# A nanobody against a SigE family sigma factor

The target is a SigE family RNA polymerase sigma factor from Acidimicrobiia. The binder, a nanobody, covers a mostly helical surface where aliphatic and aromatic side chains lie among acidic and basic ones. All structures and effects on binding described here are a model's plausible estimates, not measurements.

Target sequence: MTIPCEDPRSAAEDGHAREPSSFDRFFRDQYPTTVRLAHLLTGSNAIAEELAQDAFAQIYRRFDTIREPRPYLRATTVNVCRNWHRRRTREVDRFRRHGATTTDASDPVDELIDIIADLSYRQRAVVVMRYWLDLSEADIAQALECRPGTVKSLHSRALAAIRKELP

Starting nanobody: QVQLVESGGGLVQAGGSLRLSCAASGSDLLILPSGWYRQAPGKQRELVAAIRIRGIINYADSVKGRFTLSRDNAKNTVYLQMNSLKPEDTAVYYCNVRSGREYWGQGTQVTVSS

Backbone model:
Amino acid sequence: MTIPCEDPRSAAEDGHAREPSSFDRFFRDQYPTTVRLAHLLTGSNAIAEELAQDAFAQIYRRFDTIREPRPYLRATTVNVCRNWHRRRTREVDRFRRHGATTTDASDPVDELIDIIADLSYRQRAVVVMRYWLDLSEADIAQALECRPGTVKSLHSRALAAIRKELP
Amino acid sequence: QVQLVESGGGLVQAGGSLRLSCAASGSDLLILPSGWYRQAPGKQRELVAAIRIRGIINYADSVKGRFTLSRDNAKNTVYLQMNSLKPEDTAVYYCNVRSGREYWGQGTQVTVSS
């Protein structure tokens, strides 16, 4: 069995199309994951795309100078979401801990959002990055701009708080 | 790196019982959906039982009332108690944990003789 050799993906339609820039490829590669991270951190699908786009816009201005754009994007996304969360904390908490209607086939993302609703932002970020993005302690520390020991403490406290919320 | 190790499979006569265990390392089952799937020769892998984070358990219709899924958070282990086994339960049973990706164990063979 060979990889499809008669690839029907003809790009012959457009001989004047500009080649995608390295940023365009980076954007396409990272956009779904970045939106998912923003959704989990904020609890709001409605705002997640906007915040992800803000993170990409910040990176775009520096893209040619960034050595490791994926870790940089993660840290940027965490910071953008944190700033959004702080502004809203003074108003009304719109995290989905109160209004969620449970269903038998609930999306694992929605279930996770409900469980982490009462965690501090940094505890929430640790849980999301550890368990949904499968990041190492060192990578999480880089994204949160803190020490690995701080990540370990946040993680332990987050799990303890979650354990109290579950039957 | 999440690793899942199944155990408890074997050969048993129809009507008998087995208890499967899946021990997880590198992750915490408290906050991840987990469960069991099975695959008989020539068939697609199918859900047997799964537990959501909040503890709601779904069973395949073919095993309801006979199989019981449970989770021991202190041991980071999910169990499948299989009672009243039938020859059609013969399959390789796989532990599954879902996060941003799916993790699978190596599988444990269950064979039910008539």

Numbering is sequential along each chain rather than by an antibody scheme. At the start, the binder's first loop, CDR1, lies against target Tyr131, Leu159 and Ile162. CDR2 meets target Glu111 and Ile115, and CDR3 hydrogen-bonds to target Tyr131 and Asp134. Every mutation is in the binder, and each step is compared with the current lead, the best design so far.

## Step 1: Arg52 to Lys

This CDR2 mutation gives a better predicted binder, which becomes the current lead. Arg52 hydrogen-bonds to the target backbone at Thr103 and Asp104 and rests against Asp104 and Glu111. Lysine keeps only the Glu111 contact, while binder Arg54 gains a salt bridge to target Asp114. The smaller cation may let the loop settle more comfortably against this acidic stretch.

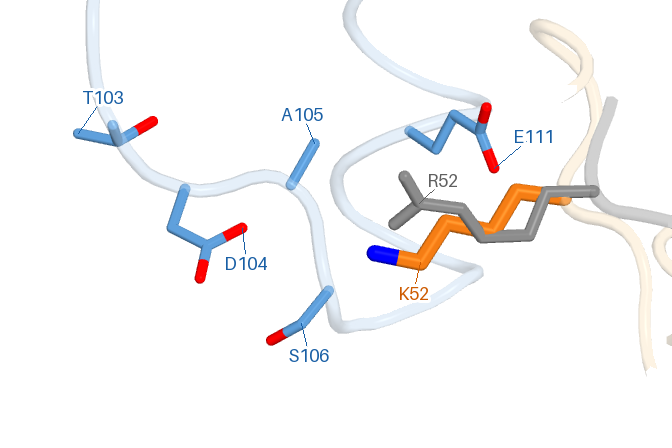
Arg52 to Lys near target Thr103, Asp104 and Glu111, with the old side chain gray, the new one orange and target residues blue. The close-ups each come from a single predicted structure, whose polar contacts are dashed; some don't hold up in repeat predictions, and the text doesn't count them.

## Step 2: Lys52 to Arg, Ser99 to Ile, Gly100 to Leu

With the CDR2 mutation reversed and two CDR3 residues enlarged, the design is predicted to bind far worse. In the lead, Lys52 touches target Glu111, Ser99 hydrogen-bonds to the backbone of target Tyr131, and Gly100 pairs its backbone with that of target Trp132. The variant has no reliable placement, so its contacts cannot show which mutation matters most.

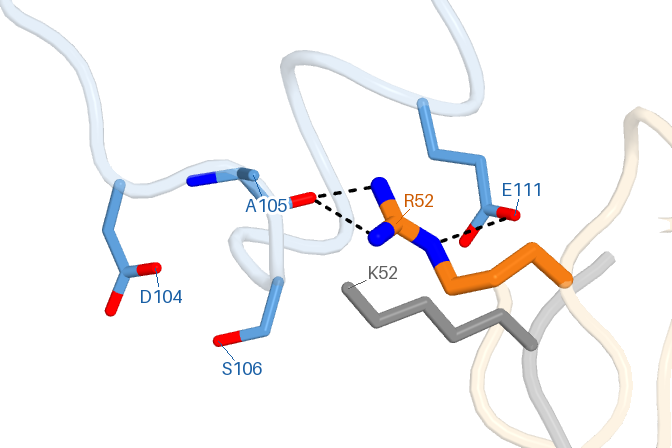
Lys52 to Arg, with target Asp104, Ser106 and Glu111.

## Step 3: Ser27 to Asn, Pro33 to Arg, Ile56 to Ser

The calculation favors this set, and all three mutations are carried forward. In CDR1, Pro33 only grazes target Pro108, whereas arginine reaches Ser106 and hydrogen-bonds to its backbone. In CDR2, Ile56 has no lasting contact, but serine bonds to target Glu111 through both backbone and side chain. Asn27, like the serine before it, stays at the margin near target Arg130.

The binder also shifts: its Asp28 and Leu29 make backbone hydrogen bonds to target Tyr131 and Arg163, while its Leu30 leaves Arg163 and Leu166. New donors beside polar target groups plausibly help, though no mutation is tested alone.

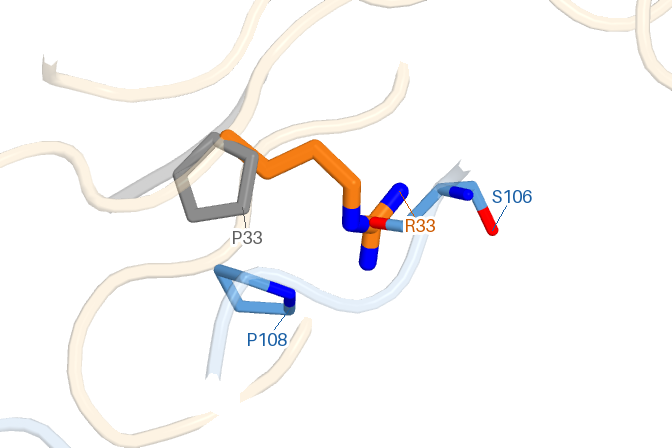
Pro33 to Arg, with target Ser106 and Pro108.

## Step 4: Leu30 to Tyr, Arg54 to Ser, Gly100 to Ser

These mutations, one in each loop, yield a much poorer predicted binder. The lead's Leu30 sits against target Tyr131, Leu159 and Ile162, its Arg54 forms a salt bridge with target Glu165, and its Gly100 bonds to the Tyr131 backbone. Tyrosine may be too bulky for the leucine's place, but the model cannot position the variant with confidence, so this remains conjecture.

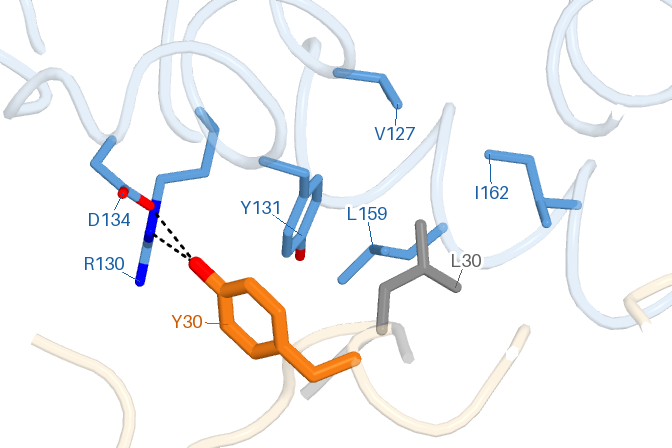
Leu30 to Tyr, with target Tyr131, Leu159 and Ile162.

## Step 5: Asp28 to Phe, Leu29 to Phe, Ser56 to Thr

The modelled interaction gets far weaker with these CDR1 and CDR2 mutations. Phe28 loses the aspartate's backbone bond to target Tyr131 and its contact with His155. Phe29 lies against Tyr131 but gives up the backbone bond to target Arg163. Thr56, despite retaining a hydroxyl, no longer holds target Glu111. One new aromatic contact apparently cannot repay the lost hydrogen bonds.

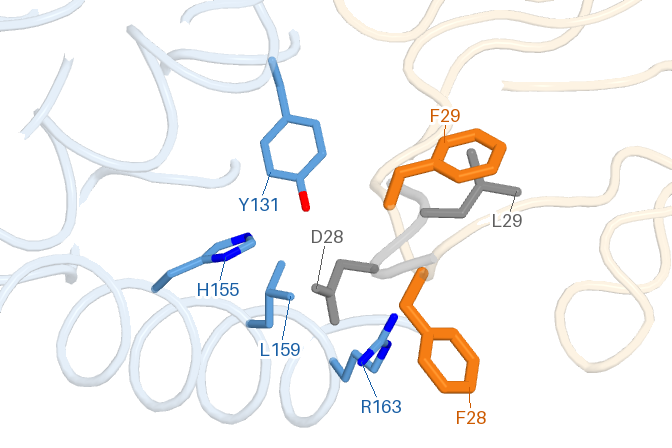
Asp28 to Phe and Leu29 to Phe, with target Tyr131, His155 and Arg163.

## Step 6: Ile31 to Leu, Leu32 to Phe, Ser99 to Leu

This combination is expected to be a stronger binder and becomes the current lead. In CDR3, Ser99 merely brushes target Tyr131, whereas leucine nestles among Pro108, Val109, Leu112, Tyr131 and Trp132. In CDR1, Ile31 has no persistent contact, but leucine reaches target Leu112, Tyr131 and Ile162. Phe32 keeps its predecessor's contact with Tyr131 while leaving Pro108 and Leu112.

The binder shifts again, losing the backbone bonds from its Asp28 and Leu29, and its Asn27 now bonds to the backbone of target Arg130. Shielding the nonpolar patch from water is the likely benefit, although the credit belongs to the set.

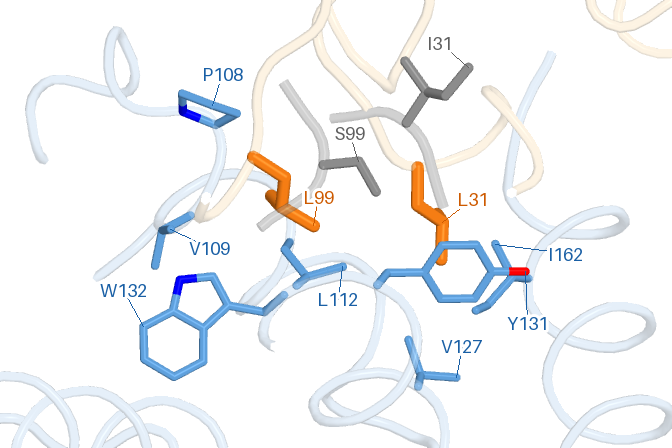
Ser99 to Leu and Ile31 to Leu, with target Pro108, Leu112, Tyr131, Trp132 and Ile162, the old binder laid onto the new pose.

## Step 7: Gly26 to Arg

The calculation strongly disfavors this single CDR1 mutation, and the lead stays. Glycine lightly touches target Arg130, and arginine puts a second positive charge beside it. Neighboring binder Asn27 loses its hold on target Arg130 and Tyr131, and binder Leu31 leaves target Leu112. Repulsion is a likely cause, perhaps along with lost glycine flexibility. New hydrogen bonds from binder Arg33 and Arg54 do not compensate.

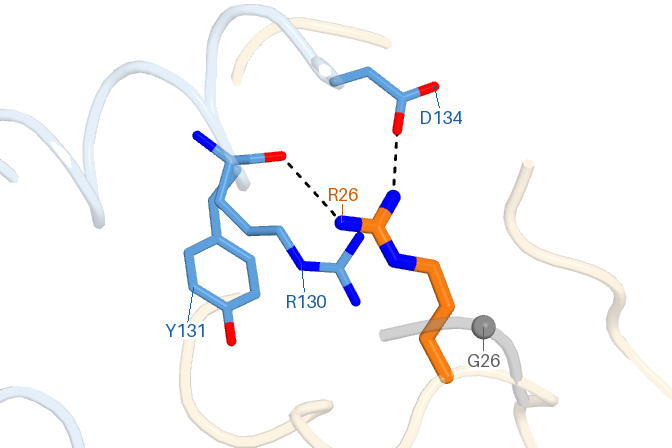
Gly26 to Arg, with target Arg130 and Tyr131, the old binder laid onto the new pose.

## Step 8: Asn27 to Asp, Arg54 to Met, Leu99 to Trp

Mutating all three loops this way gives a far poorer predicted binder. Asp27 trades a bond to the target Arg130 backbone for a salt bridge with that residue and a hydrogen bond to Tyr131. Met54 loses the salt bridge to target Glu165 and touches Leu166. Trp99 reaches target Val127 but abandons Pro108 and Val109, while binder Leu31 leaves target Leu112. The large indole may disturb the nonpolar fit more than the new polar contacts can offset.

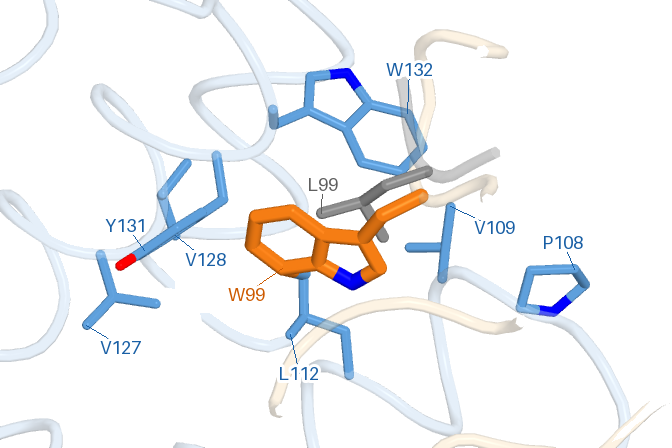
Leu99 to Trp, with target Pro108, Val109, Leu112, Val127, Tyr131 and Trp132.

## Step 9: Arg33 to Glu, Ile53 to Val, Gly100 to Gln

This variant is predicted to bind worse than the current lead. In CDR1, Glu33 loses the arginine's contact with target Pro108. In CDR2, Ile53 spans target Pro108, Glu111 and Ile115 and bonds to Glu111 through its backbone, whereas the shorter valine touches only Ile115 and Leu166. Gln100 in CDR3 gains a hydrogen bond to target Trp132, but the loosened grip around Glu111 seems to matter more.

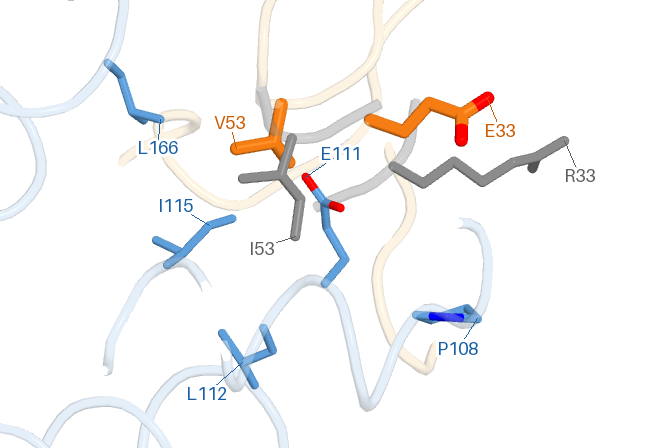
Ile53 to Val and Arg33 to Glu, with target Pro108, Glu111, Ile115 and Leu166.

## Step 10: Leu31 to Ile, Leu99 to Ser, Arg101 to Asn

With two starting residues restored and CDR3 position 101 changed, the modelled interaction becomes much weaker. Ile31 keeps target Tyr131 and Ile162 but misses Leu112. Ser99 offers a hydrogen bond to the Tyr131 backbone in place of the leucine's broad nonpolar contact. Position 101 stays peripheral with either side chain. This supports the inference that the leucines matter, without separating their contributions.

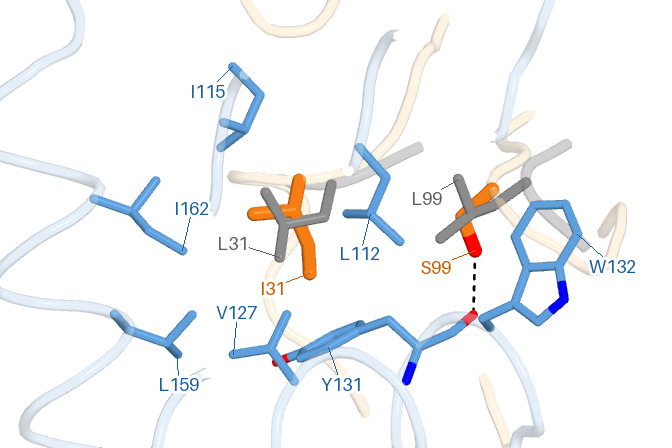
Leu31 to Ile and Leu99 to Ser, with target Leu112, Tyr131, Trp132 and Ile162.

## Step 11: Asn27 to Gly, Asp28 to Ala, Leu31 to Phe

These CDR1 mutations are expected to make a far weaker binder. Gly27 loses the asparagine's contacts with target Arg130 and Tyr131, and Ala28 is as marginal as the aspartate. Phe31 finds no stable partner where leucine touches target Leu112, Tyr131 and Ile162. The binder shifts, and its Ile53 loses the backbone bond to target Glu111. A rigid ring may fit this site poorly despite being hydrophobic.

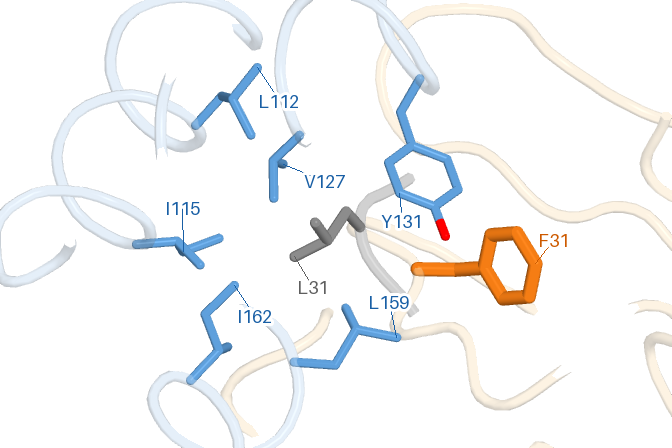
Leu31 to Phe, with target Leu112, Tyr131 and Ile162.

## Step 12: Asn27 to Trp, Ile53 to Tyr, Gly100 to Met

Enlarging one residue in each loop is heavily disfavored by the calculation. Trp27 lies against target Arg130 and Tyr131 without the asparagine's hydrogen bond. Tyr53 keeps target Ile115 and reaches Ile162 and Leu166, but loses Pro108 and Glu111. Met100 gains target Pro108, Val109, Leu112 and Trp132, a patch that binder Leu99 already covers in the lead. The added bulk appears to displace useful contacts.

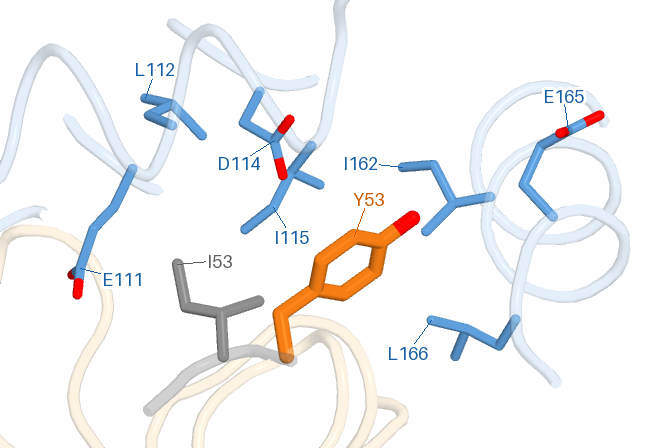
Ile53 to Tyr, with target Glu111, Ile115, Ile162 and Leu166.

## Step 13: Arg54 to Ile

Predicted binding is about unchanged by this CDR2 mutation, so the lead keeps arginine. Isoleucine gives up target Ile115 and the Glu165 salt bridge, touches Asp104 and Glu111, and preserves the backbone bond to Glu111. The Glu165 bridge therefore seems dispensable, though a new one between binder Asp28 and target Arg163 may compensate. Binder Asn27 also loses its bond to Arg130 and binder Leu31 its contact with Leu112, so those losses alone need not explain the earlier setbacks.

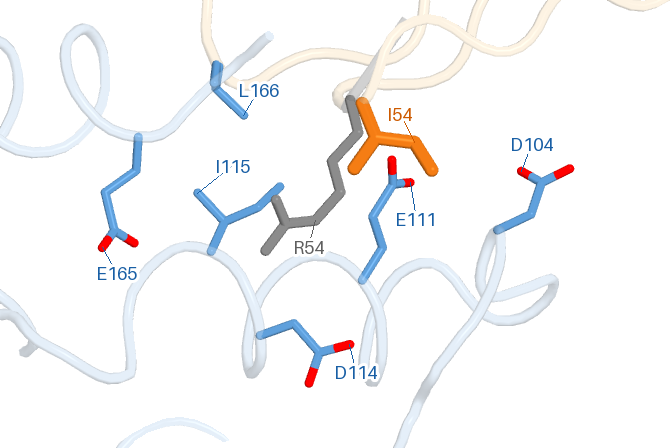
Arg54 to Ile, with target Asp104, Glu111, Ile115 and Glu165.

## Step 14: Leu30 to Asp, Arg54 to Tyr, Gly100 to Phe

A much poorer predicted binder results from these mutations, with no dependable docking position. In the lead, Leu30 in CDR1 rests on target Arg163 and Leu166, Arg54 engages Glu111, Ile115 and Glu165, and Gly100 skims Trp132. Placing a charge beside Leu166 could be costly, as could either new ring, but no contacts are available to decide.

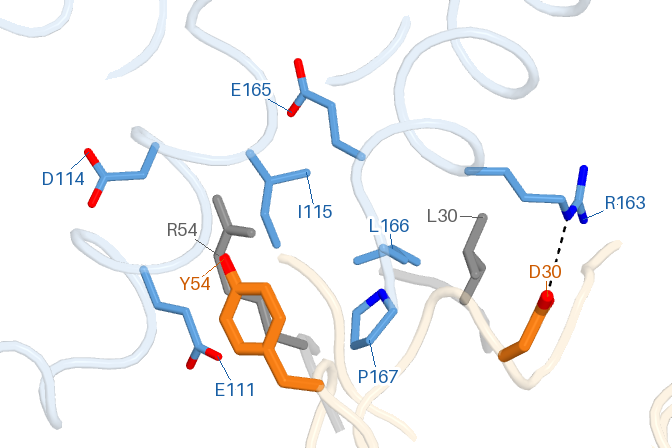
Arg54 to Tyr and Leu30 to Asp, with target Glu111, Ile115, Arg163, Glu165 and Leu166.

## Step 15: Gly26 to Leu, Leu31 to Val, Arg101 to Ser

This design is predicted to bind far worse. In CDR1, Leu26 finds no regular partner, and Val31 retains only target Ile162, losing Leu112 and Tyr131. Ser101 in CDR3 remains peripheral. Binder Asn27 also loses target Arg130 and Tyr131. Valine is probably too short to span the patch, and replacing Gly26 may again disturb the loop, this time without any charge.

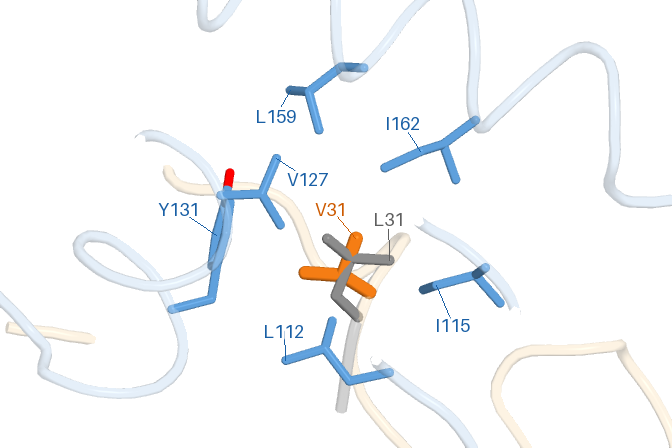
Leu31 to Val, with target Leu112, Tyr131 and Ile162.

## The final design

The best design is the one from step 6. It carries Ser27 to Asn, Ile31 to Leu, Leu32 to Phe, Pro33 to Arg, Arg52 to Lys, Ile56 to Ser and Ser99 to Leu. It is a far better predicted binder than the starting nanobody, and its interface is modelled with confidence.

Final nanobody: QVQLVESGGGLVQAGGSLRLSCAASGNDLLLFRSGWYRQAPGKQRELVAAIKIRGSINYADSVKGRFTLSRDNAKNTVYLQMNSLKPEDTAVYYCNVRLGREYWGQGTQVTVSS

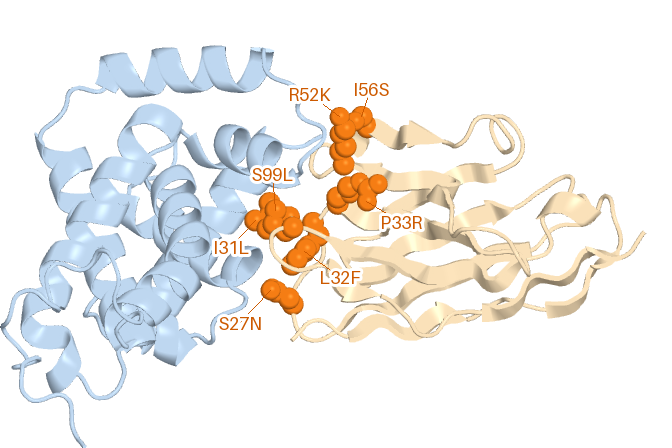
The whole final complex, with the target pale blue, the binder pale orange and side chains that differ from the start as orange spheres.

## What this target wants from a binder

The predictions favor medium-sized aliphatic side chains on the target's nonpolar patch. Binder Leu99 covers target Pro108, Val109, Leu112, Tyr131 and Trp132, and binder Leu31 spans Leu112, Tyr131 and Ile162. Beside them, binder Phe32 rests on Tyr131 and Leu30 on Arg163 and Leu166. Both larger and smaller replacements at positions 31 and 99 fare badly in the model, though always in company with other mutations.

Around target Glu111, the predictions favor lysine over arginine at binder position 52, isoleucine at 53, and backbone hydrogen bonds from 53 and 54. Position 54 accepts arginine or isoleucine. At the polar rim, the best design places Asn27 against the backbone of target Arg130 and its own Tyr103 against target Asp134.

The clearest thing to avoid is arginine at binder position 26, beside target Arg130. More tentatively, the predictions favor keeping glycine at 26 and 100, keeping aromatic rings out of 30, 31, 53 and 99, and never sacrificing the nonpolar fit for extra salt bridges.